The binder covers a surface made mostly of beta strands on its target, a DUF4783 domain-containing protein from Reichenbachiella. Hydrophobic and aromatic side chains lie there among serines and charged residues. The binder, a helical minibinder of 91 residues, meets them with its third and fourth helices.

Target sequence: MKKSLLLAFTFLIALASYGQSTTDNVKLAMNAGSAKELIKYFNEVTELKIDDAGANYSKIQAESVLREFFQQNQVENFDYIHKGSSPEGLKYNIGMYNAKSGTYRVVILLKEVKGEYVVDTMNFNRE

Starting binder sequence: MIEEVRRLVEEGKRYLEESDDERILEEVWNAIMRSVKEIVRRVGDGNLRAIAEVVEGEKEGGMSPRASLKELAFYLNAYLMFAEKVEKMRQ

The two are predicted to dock like this:
């Protein structure tokens, strides 16, 4: 009885660990240049700024802003260059968004909500 | 600590806007980095330590004084945004 429950618990943990991290998924969405994929990892309301212009947006509003940005700045690649975290569960990641139009430094703050990391803040700053 | 970092960011940005003298910008970089390292020594903040190491390595790689100061201000500002959010979570 307890061995069967332990095996089931171990299997469920393995299934949960099979998924990719929010940090990894944000990188994939950025490299796809897909606003639709990217907002899947956003909080319900996310602070999104491009060159210091922006606001706190709903997912739908952020998708519109990001779709325009990705259309005007078609991605060639996105990679992380720096990462940090705190015991309180906040993470920050800095990436380089390289596009034909130019390069942006992207500051991304992730926070844990209901056991999942979501994007709390995303700032694009033209280099 | 947050206020100290904020003042360092503001100082760096001010000199970047007001000066074209690469020697002055290098001295400002040195002064800010000394202050950052003192904060790290006093507080033991691993994130700020990592930033100091990255920025110092970039300068040693041959980056100009102006470019180095821009990098330092950028990383410190990113740290500031993070630290302010952490502080809010504690409240």
């Amino acid at each position: 009885m307890k061995k069967s429950l332990l095996l089931a618990f171990t299997f469920l943990i393995a299934l949960a660990s099979y998924g990719q991290s929010t940090t990894d998924n944000v990188k994939l969405a950025m490299n796809a240049g897909s606003a639709k994929e990217l907002i899947k990892y956003f909080n319900e309301v996310t602070e999104l700024k491009i060159d210091d212009a922006g606001a706190n947006y709903s997912k739908i509003q952020a998708e519109s802003v990001l779709r325009e940005f990705f259309q005007q700045n078609q991605v060639e690649n996105f990679d992380y260059i720096h990462k940090g975290s705190s015991p309180e569960g906040l993470k920050y990641n800095i990436g380089m968004y390289n596009a034909k139009s130019g390069t942006y430094r992207v500051v991304i703050l992730l926070k844990e909500v209901k056991g999942e990391y979501v994007v709390d803040t995303m700032n694009f700053n033209r280099e | 600590m947050i206020e100290e970092v904020r003042r360092l960011v503001e100082e760096g940005k001010r000199y970047l806007e007001e000066s074209d003298d690469e020697r002055i910008l290098e001295e400002v970089w040195n002064a800010i980095m000394r202050s950052v390292k003192e904060i790290v020594r006093r507080v033991g903040d691993g994130n700020l330590r990592a930033i100091a190491e990255v920025v110092e390595g970039e300068k040693e790689g041959g980056m100009s004084p102006r470019a180095s100061l821009k990098e330092l201000a950028f990383y410190l500002n990113a740290y500031l945004m993070f630290a302010e959010k952490v502080e809010k979570m504690r409240q």

All structures and binding effects described here are computed, and none has been measured. Each round mutates the baseline, the best design so far, and is judged against it.

Round 1. Binder Arg90, on helix 4, rests against target Glu88 and forms a salt bridge with it. What comes of changing arginine 90 to leucine?

Result: The variant is a poorer predicted binder. Leucine still touches Glu88 but cannot pair with its charge, which probably explains the decline. Binder Val86 also loses contact with target Ser86.

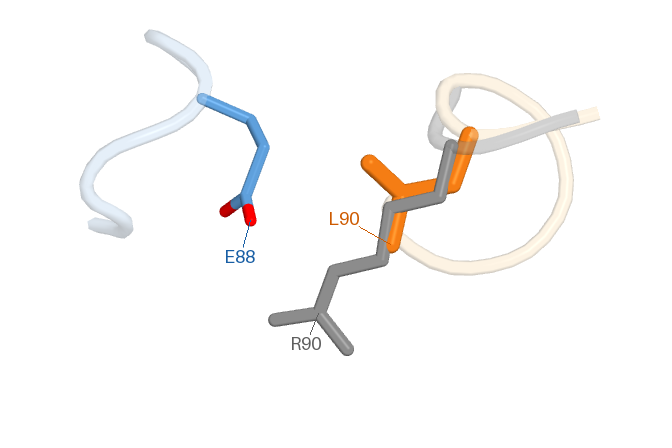
Arginine 90 to leucine beside target Glu88, with the old side chain gray, the new one orange and the target's residues blue. Dashes in these pictures mark polar contacts in a single prediction; some don't hold up in repeat predictions, and the text doesn't count them.

Round 2. On helix 3, binder Asn47 hydrogen-bonds to the backbone of target Ser85 and lies against Tyr92. How does mutating asparagine 47 to threonine fare?

Result: This is a far poorer predicted binder, with no reliable placement on the target. Threonine is polar too, but its shorter, branched side chain may not reach the backbone as the amide does.

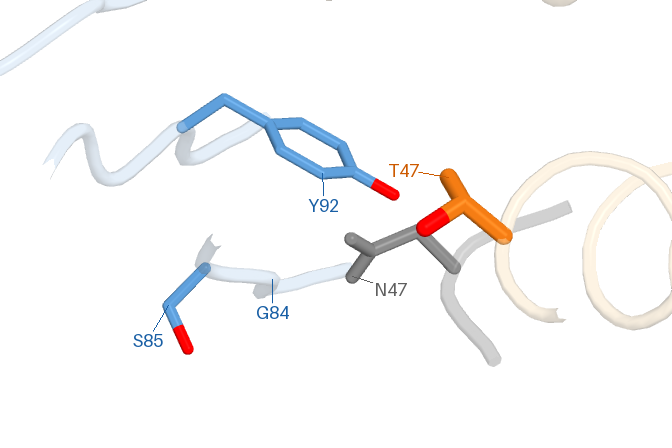
Asparagine 47 to threonine, with target Gly84, Ser85 and Tyr92.

Round 3. The baseline still pairs binder Arg90 with target Glu88. What about changing arginine 90 to glutamine?

Result: The mutation gives a poorer predicted binder. Glutamine hydrogen-bonds to Glu88, and binder Val86 again parts from target Ser86. A neutral hydrogen bond apparently cannot replace the salt bridge.

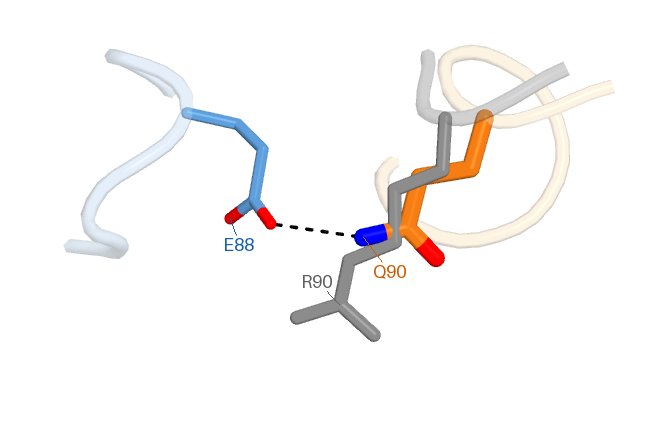
Arginine 90 to glutamine, with target Glu88.

Round 4. What follows from mutating asparagine 47 to valine, where the binder meets the target's Ser85 backbone and Tyr92 ring?

Result: The design is a far poorer predicted binder, and its bound position is uncertain. Valine's side chain cannot hydrogen-bond, so this result, like threonine's, suggests that the asparagine amide matters.

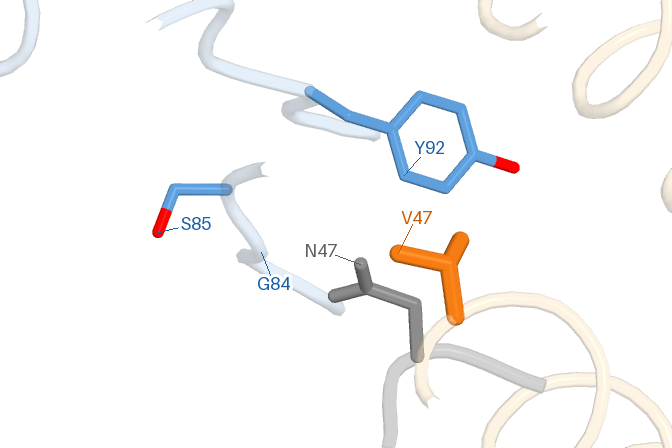
Asparagine 47 to valine, with target Gly84, Ser85 and Tyr92.

Round 5. On helix 4, binder Phe82 sits against target Ser85, Ser86, Leu90 and Tyr92, while binder Met89 touches target Glu88. What happens on changing phenylalanine 82 to histidine and methionine 89 to phenylalanine?

Result: Together they make a far poorer predicted binder that cannot be placed with confidence. Polar histidine may suit the spot between Leu90 and Tyr92 badly, though either mutation could be responsible.

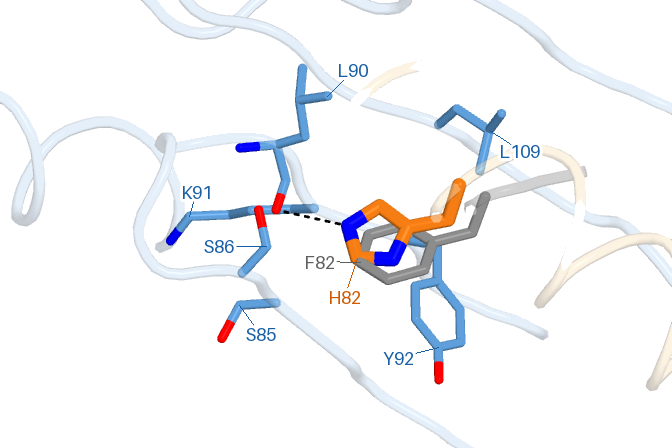
Phenylalanine 82 to histidine, with target Ser85, Ser86, Leu90, Lys91, Tyr92 and Leu109.

Round 6. Binder Ile51, on helix 3, leans on target His82. What is the effect of mutating isoleucine 51 to valine?

Result: A better predicted binder emerges, and Val51 joins the baseline. Valine only grazes target His82 and Tyr92, while binder Ala78 gains contact with target Ile94. The smaller side chain may let helix 4 settle against the strands.

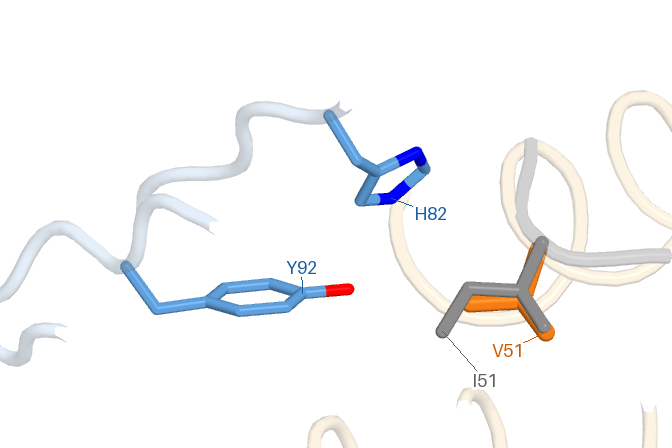
Isoleucine 51 to valine, with target His82 and Tyr92.

Round 7. Binder Val54 on helix 3 brushes target His82, and binder Phe74 on helix 4 covers target Ile94, Arg105 and Val107. How does the design respond to changing valine 54 to alanine and phenylalanine 74 to valine?

Result: It is a poorer predicted binder, so neither mutation is kept. Ala54 still brushes His82 and Val74 just reaches Ile94, although binder Ala78 now meets target Tyr92. Lost packing may be the cost, but the two effects cannot be separated.

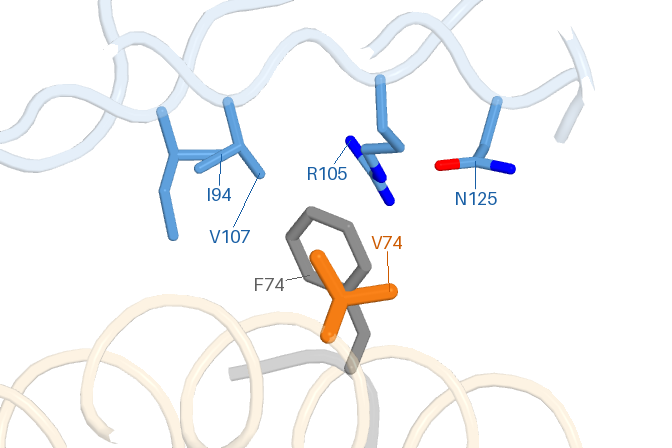
Phenylalanine 74 to valine, with target Ile94, Arg105, Val107 and Asn125.

Round 8. Binder Phe74 still covers target Ile94, Arg105 and Val107, and farther along helix 4, Val86 touches target Ser86 and Leu90. What if phenylalanine 74 to valine is paired with valine 86 to leucine?

Result: This pair yields a far better predicted binder, and both mutations enter the baseline. Leu86 reaches target Glu88 as well as Ser86 and Leu90, while Val74 skims Arg105. Binder Tyr75 and Ala78 gain contacts with target Ile81 and Tyr92, respectively, and binder Arg90 keeps its salt bridge to Glu88 but loses the packing. Leucine's longer reach plausibly helps, though this round alone cannot assign credit.

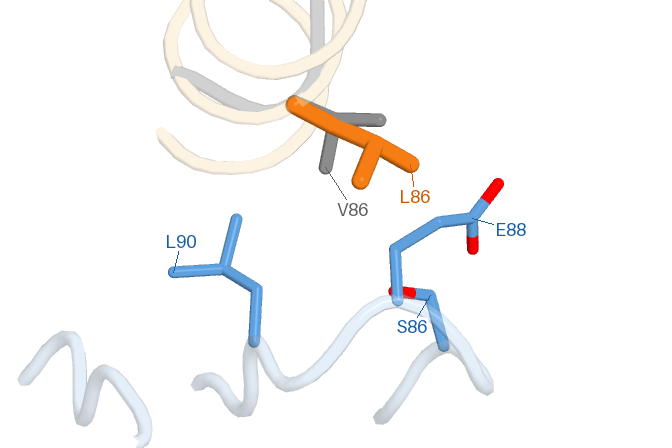
Valine 86 to leucine, with target Ser86, Glu88 and Leu90.

Round 9. Binder Glu71, on helix 4, forms a salt bridge with target Arg105 but lies near the like charge of target Glu127. What does mutating glutamate 71 to aspartate do?

Result: The shorter acid makes a far poorer predicted binder. Asp71 keeps the salt bridge and is no longer close to Glu127, so the contacts do not explain the loss.

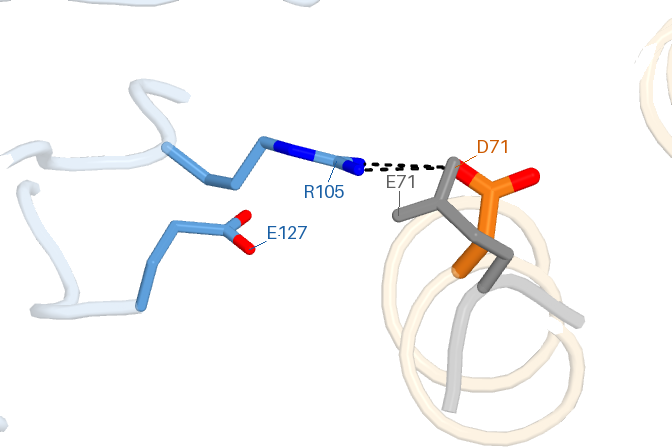
Glutamate 71 to aspartate, with target Arg105 and Glu127.

Round 10. Binder Phe82 now lies against target Ser85, Ser86, Leu90, Lys91 and Tyr92. How does changing phenylalanine 82 to proline turn out?

Result: The variant is a far poorer predicted binder, with no dependable model of the complex. Proline removes the aromatic ring and probably distorts helix 4 as well.

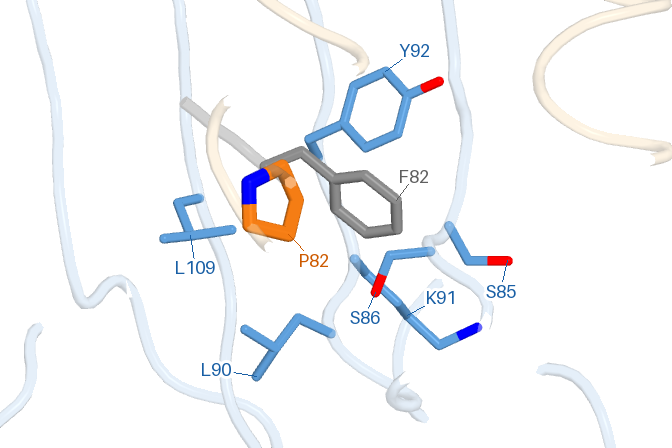
Phenylalanine 82 to proline, with target Ser85, Ser86, Leu90, Lys91, Tyr92 and Leu109.

Round 11. Binder Leu86 spans target Ser86, Glu88 and Leu90. What happens on returning leucine 86 to valine?

Result: Reversal produces a far poorer predicted binder. Valine retains only Leu90, although binder Arg90 again rests on Glu88. This single mutation shows that Leu86 matters to the baseline, probably because it fills space that valine leaves open.

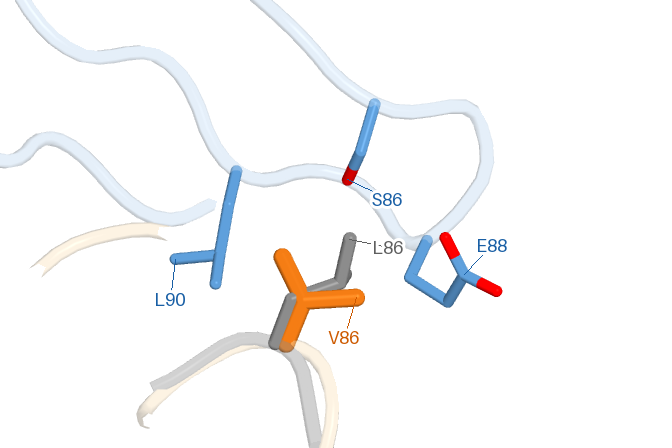
Leucine 86 to valine, with target Ser86, Glu88 and Leu90.

Round 12. The binder's Phe82 ring nestles among target Ser85, Ser86, Leu90, Lys91 and Tyr92. What about mutating phenylalanine 82 to leucine?

Result: This is a far poorer predicted binder, lacking a trustworthy bound arrangement. Hydrophobicity alone seems insufficient here, and the site may need the size and flat face of the phenyl ring.

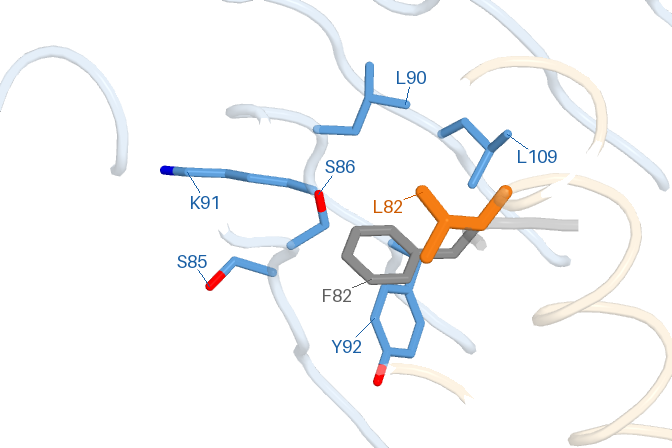
Phenylalanine 82 to leucine, with target Ser85, Ser86, Leu90, Lys91, Tyr92 and Leu109.

Round 13. What comes of changing leucine 86 to histidine, where the binder touches target Ser86, Glu88 and Leu90?

Result: Histidine leaves a far poorer predicted binder whose position on the target is unresolved. A rigid, polar ring probably cannot reproduce leucine's nonpolar fit against Leu90.

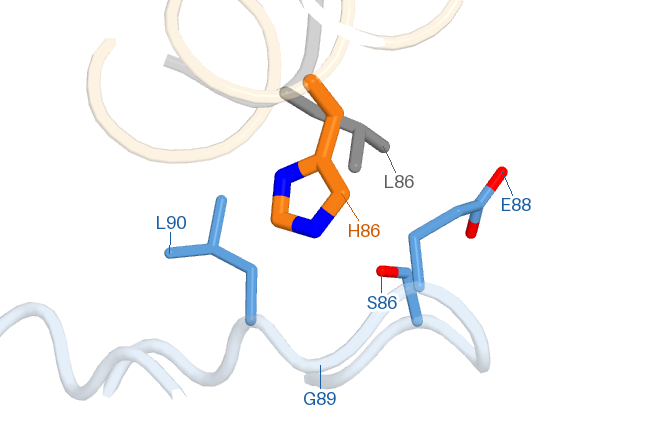
Leucine 86 to histidine, laid onto the earlier design's pose, with target Ser86, Glu88, Gly89 and Leu90.

Round 14. Binder Val74 skims target Arg105, and its neighbour Tyr75 lies across target Ile81, His82 and Ile94. How do valine 74 to phenylalanine and tyrosine 75 to methionine fare together?

Result: They give a far poorer predicted binder. Phe74 again covers target Ile94, Arg105 and Val107, but Met75 holds only His82 and Ile94. Target Tyr92 loses binder Ala78 and gains binder Asn47, and binder Glu71 is no longer near target Glu127. Losing the tyrosine ring may hurt, or the added bulk at 74 may shift the helix.

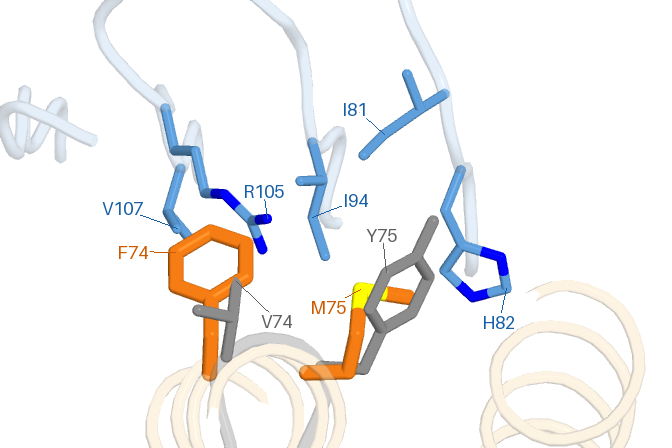
Valine 74 to phenylalanine and tyrosine 75 to methionine, with target Ile81, His82, Ile94, Arg105 and Val107.

Round 15. Binder Glu58, on helix 3, makes no lasting contact with the target. What follows from mutating glutamate 58 to leucine?

Result: The design is a better predicted binder and becomes the baseline. Leu58 has no consistent target partner either, so contacts do not explain the gain. An effect on the binder's own fold is possible.

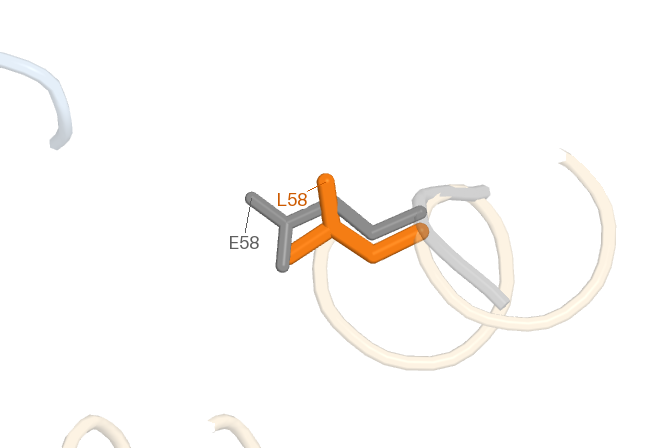
Glutamate 58 to leucine, with no target residue close enough to be drawn.

Round 16. Binder Trp29, on helix 2, has no persistent target contact, and Tyr79, on helix 4, lightly touches target Tyr92. What is the effect of changing tryptophan 29 to tyrosine and tyrosine 79 to phenylalanine?

Result: The combination is a far poorer predicted binder and is dropped. Both positions meet the target as little as before, and binder Met89 gains contact with target Glu88. These contacts leave the decline unexplained.

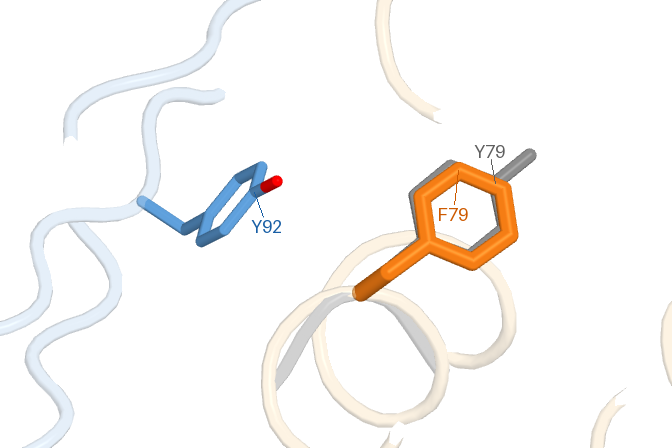
Tyrosine 79 to phenylalanine, with target Tyr92.

The best design overall comes from round 15 and is a far better predicted binder than the start, with a confidently modelled interface. It carries isoleucine 51 to valine, glutamate 58 to leucine, phenylalanine 74 to valine and valine 86 to leucine.

Final binder sequence: MIEEVRRLVEEGKRYLEESDDERILEEVWNAIMRSVKEIVRRVGDGNLRAVAEVVEGLKEGGMSPRASLKELAVYLNAYLMFAEKLEKMRQ

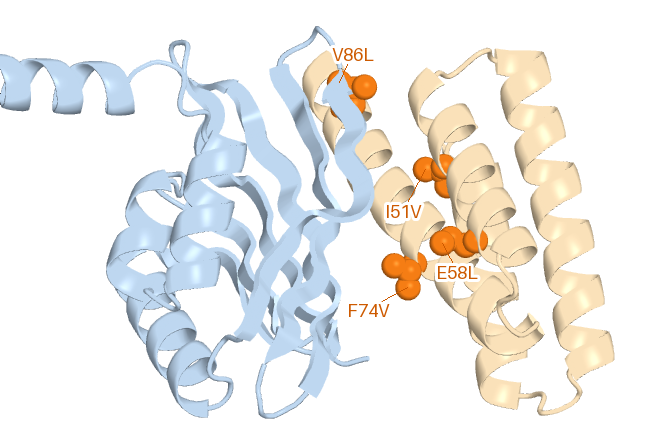
The whole final complex, with the target pale blue, the binder pale orange and the side chains that differ from the start as orange spheres.

The predictions favor a binder that lays well-fitted nonpolar side chains along the target's strands from helix 4. Position 82 calls for phenylalanine against target Leu90 and Tyr92, and position 86 for leucine reaching target Ser86, Glu88 and Leu90. Binder Tyr75 and Ala78 cover the patch around target Ile94, though neither is tested alone. Valine is preferred to isoleucine at 51, and leucine to glutamate at 58. Valine is accommodated at 74, but its own contribution is unclear.

Around this packing, the predictions favor specific polar partners: binder Asn47 for the backbone of target Ser85, binder Glu71 for target Arg105, and binder Arg90 for target Glu88. Binder Lys85 adds an untested salt bridge to target Asp120. The changes they disfavor are threonine or valine at 47, a shorter acid at 71, loss of the phenyl ring at 82, valine or histidine at 86, and a neutral side chain at 90.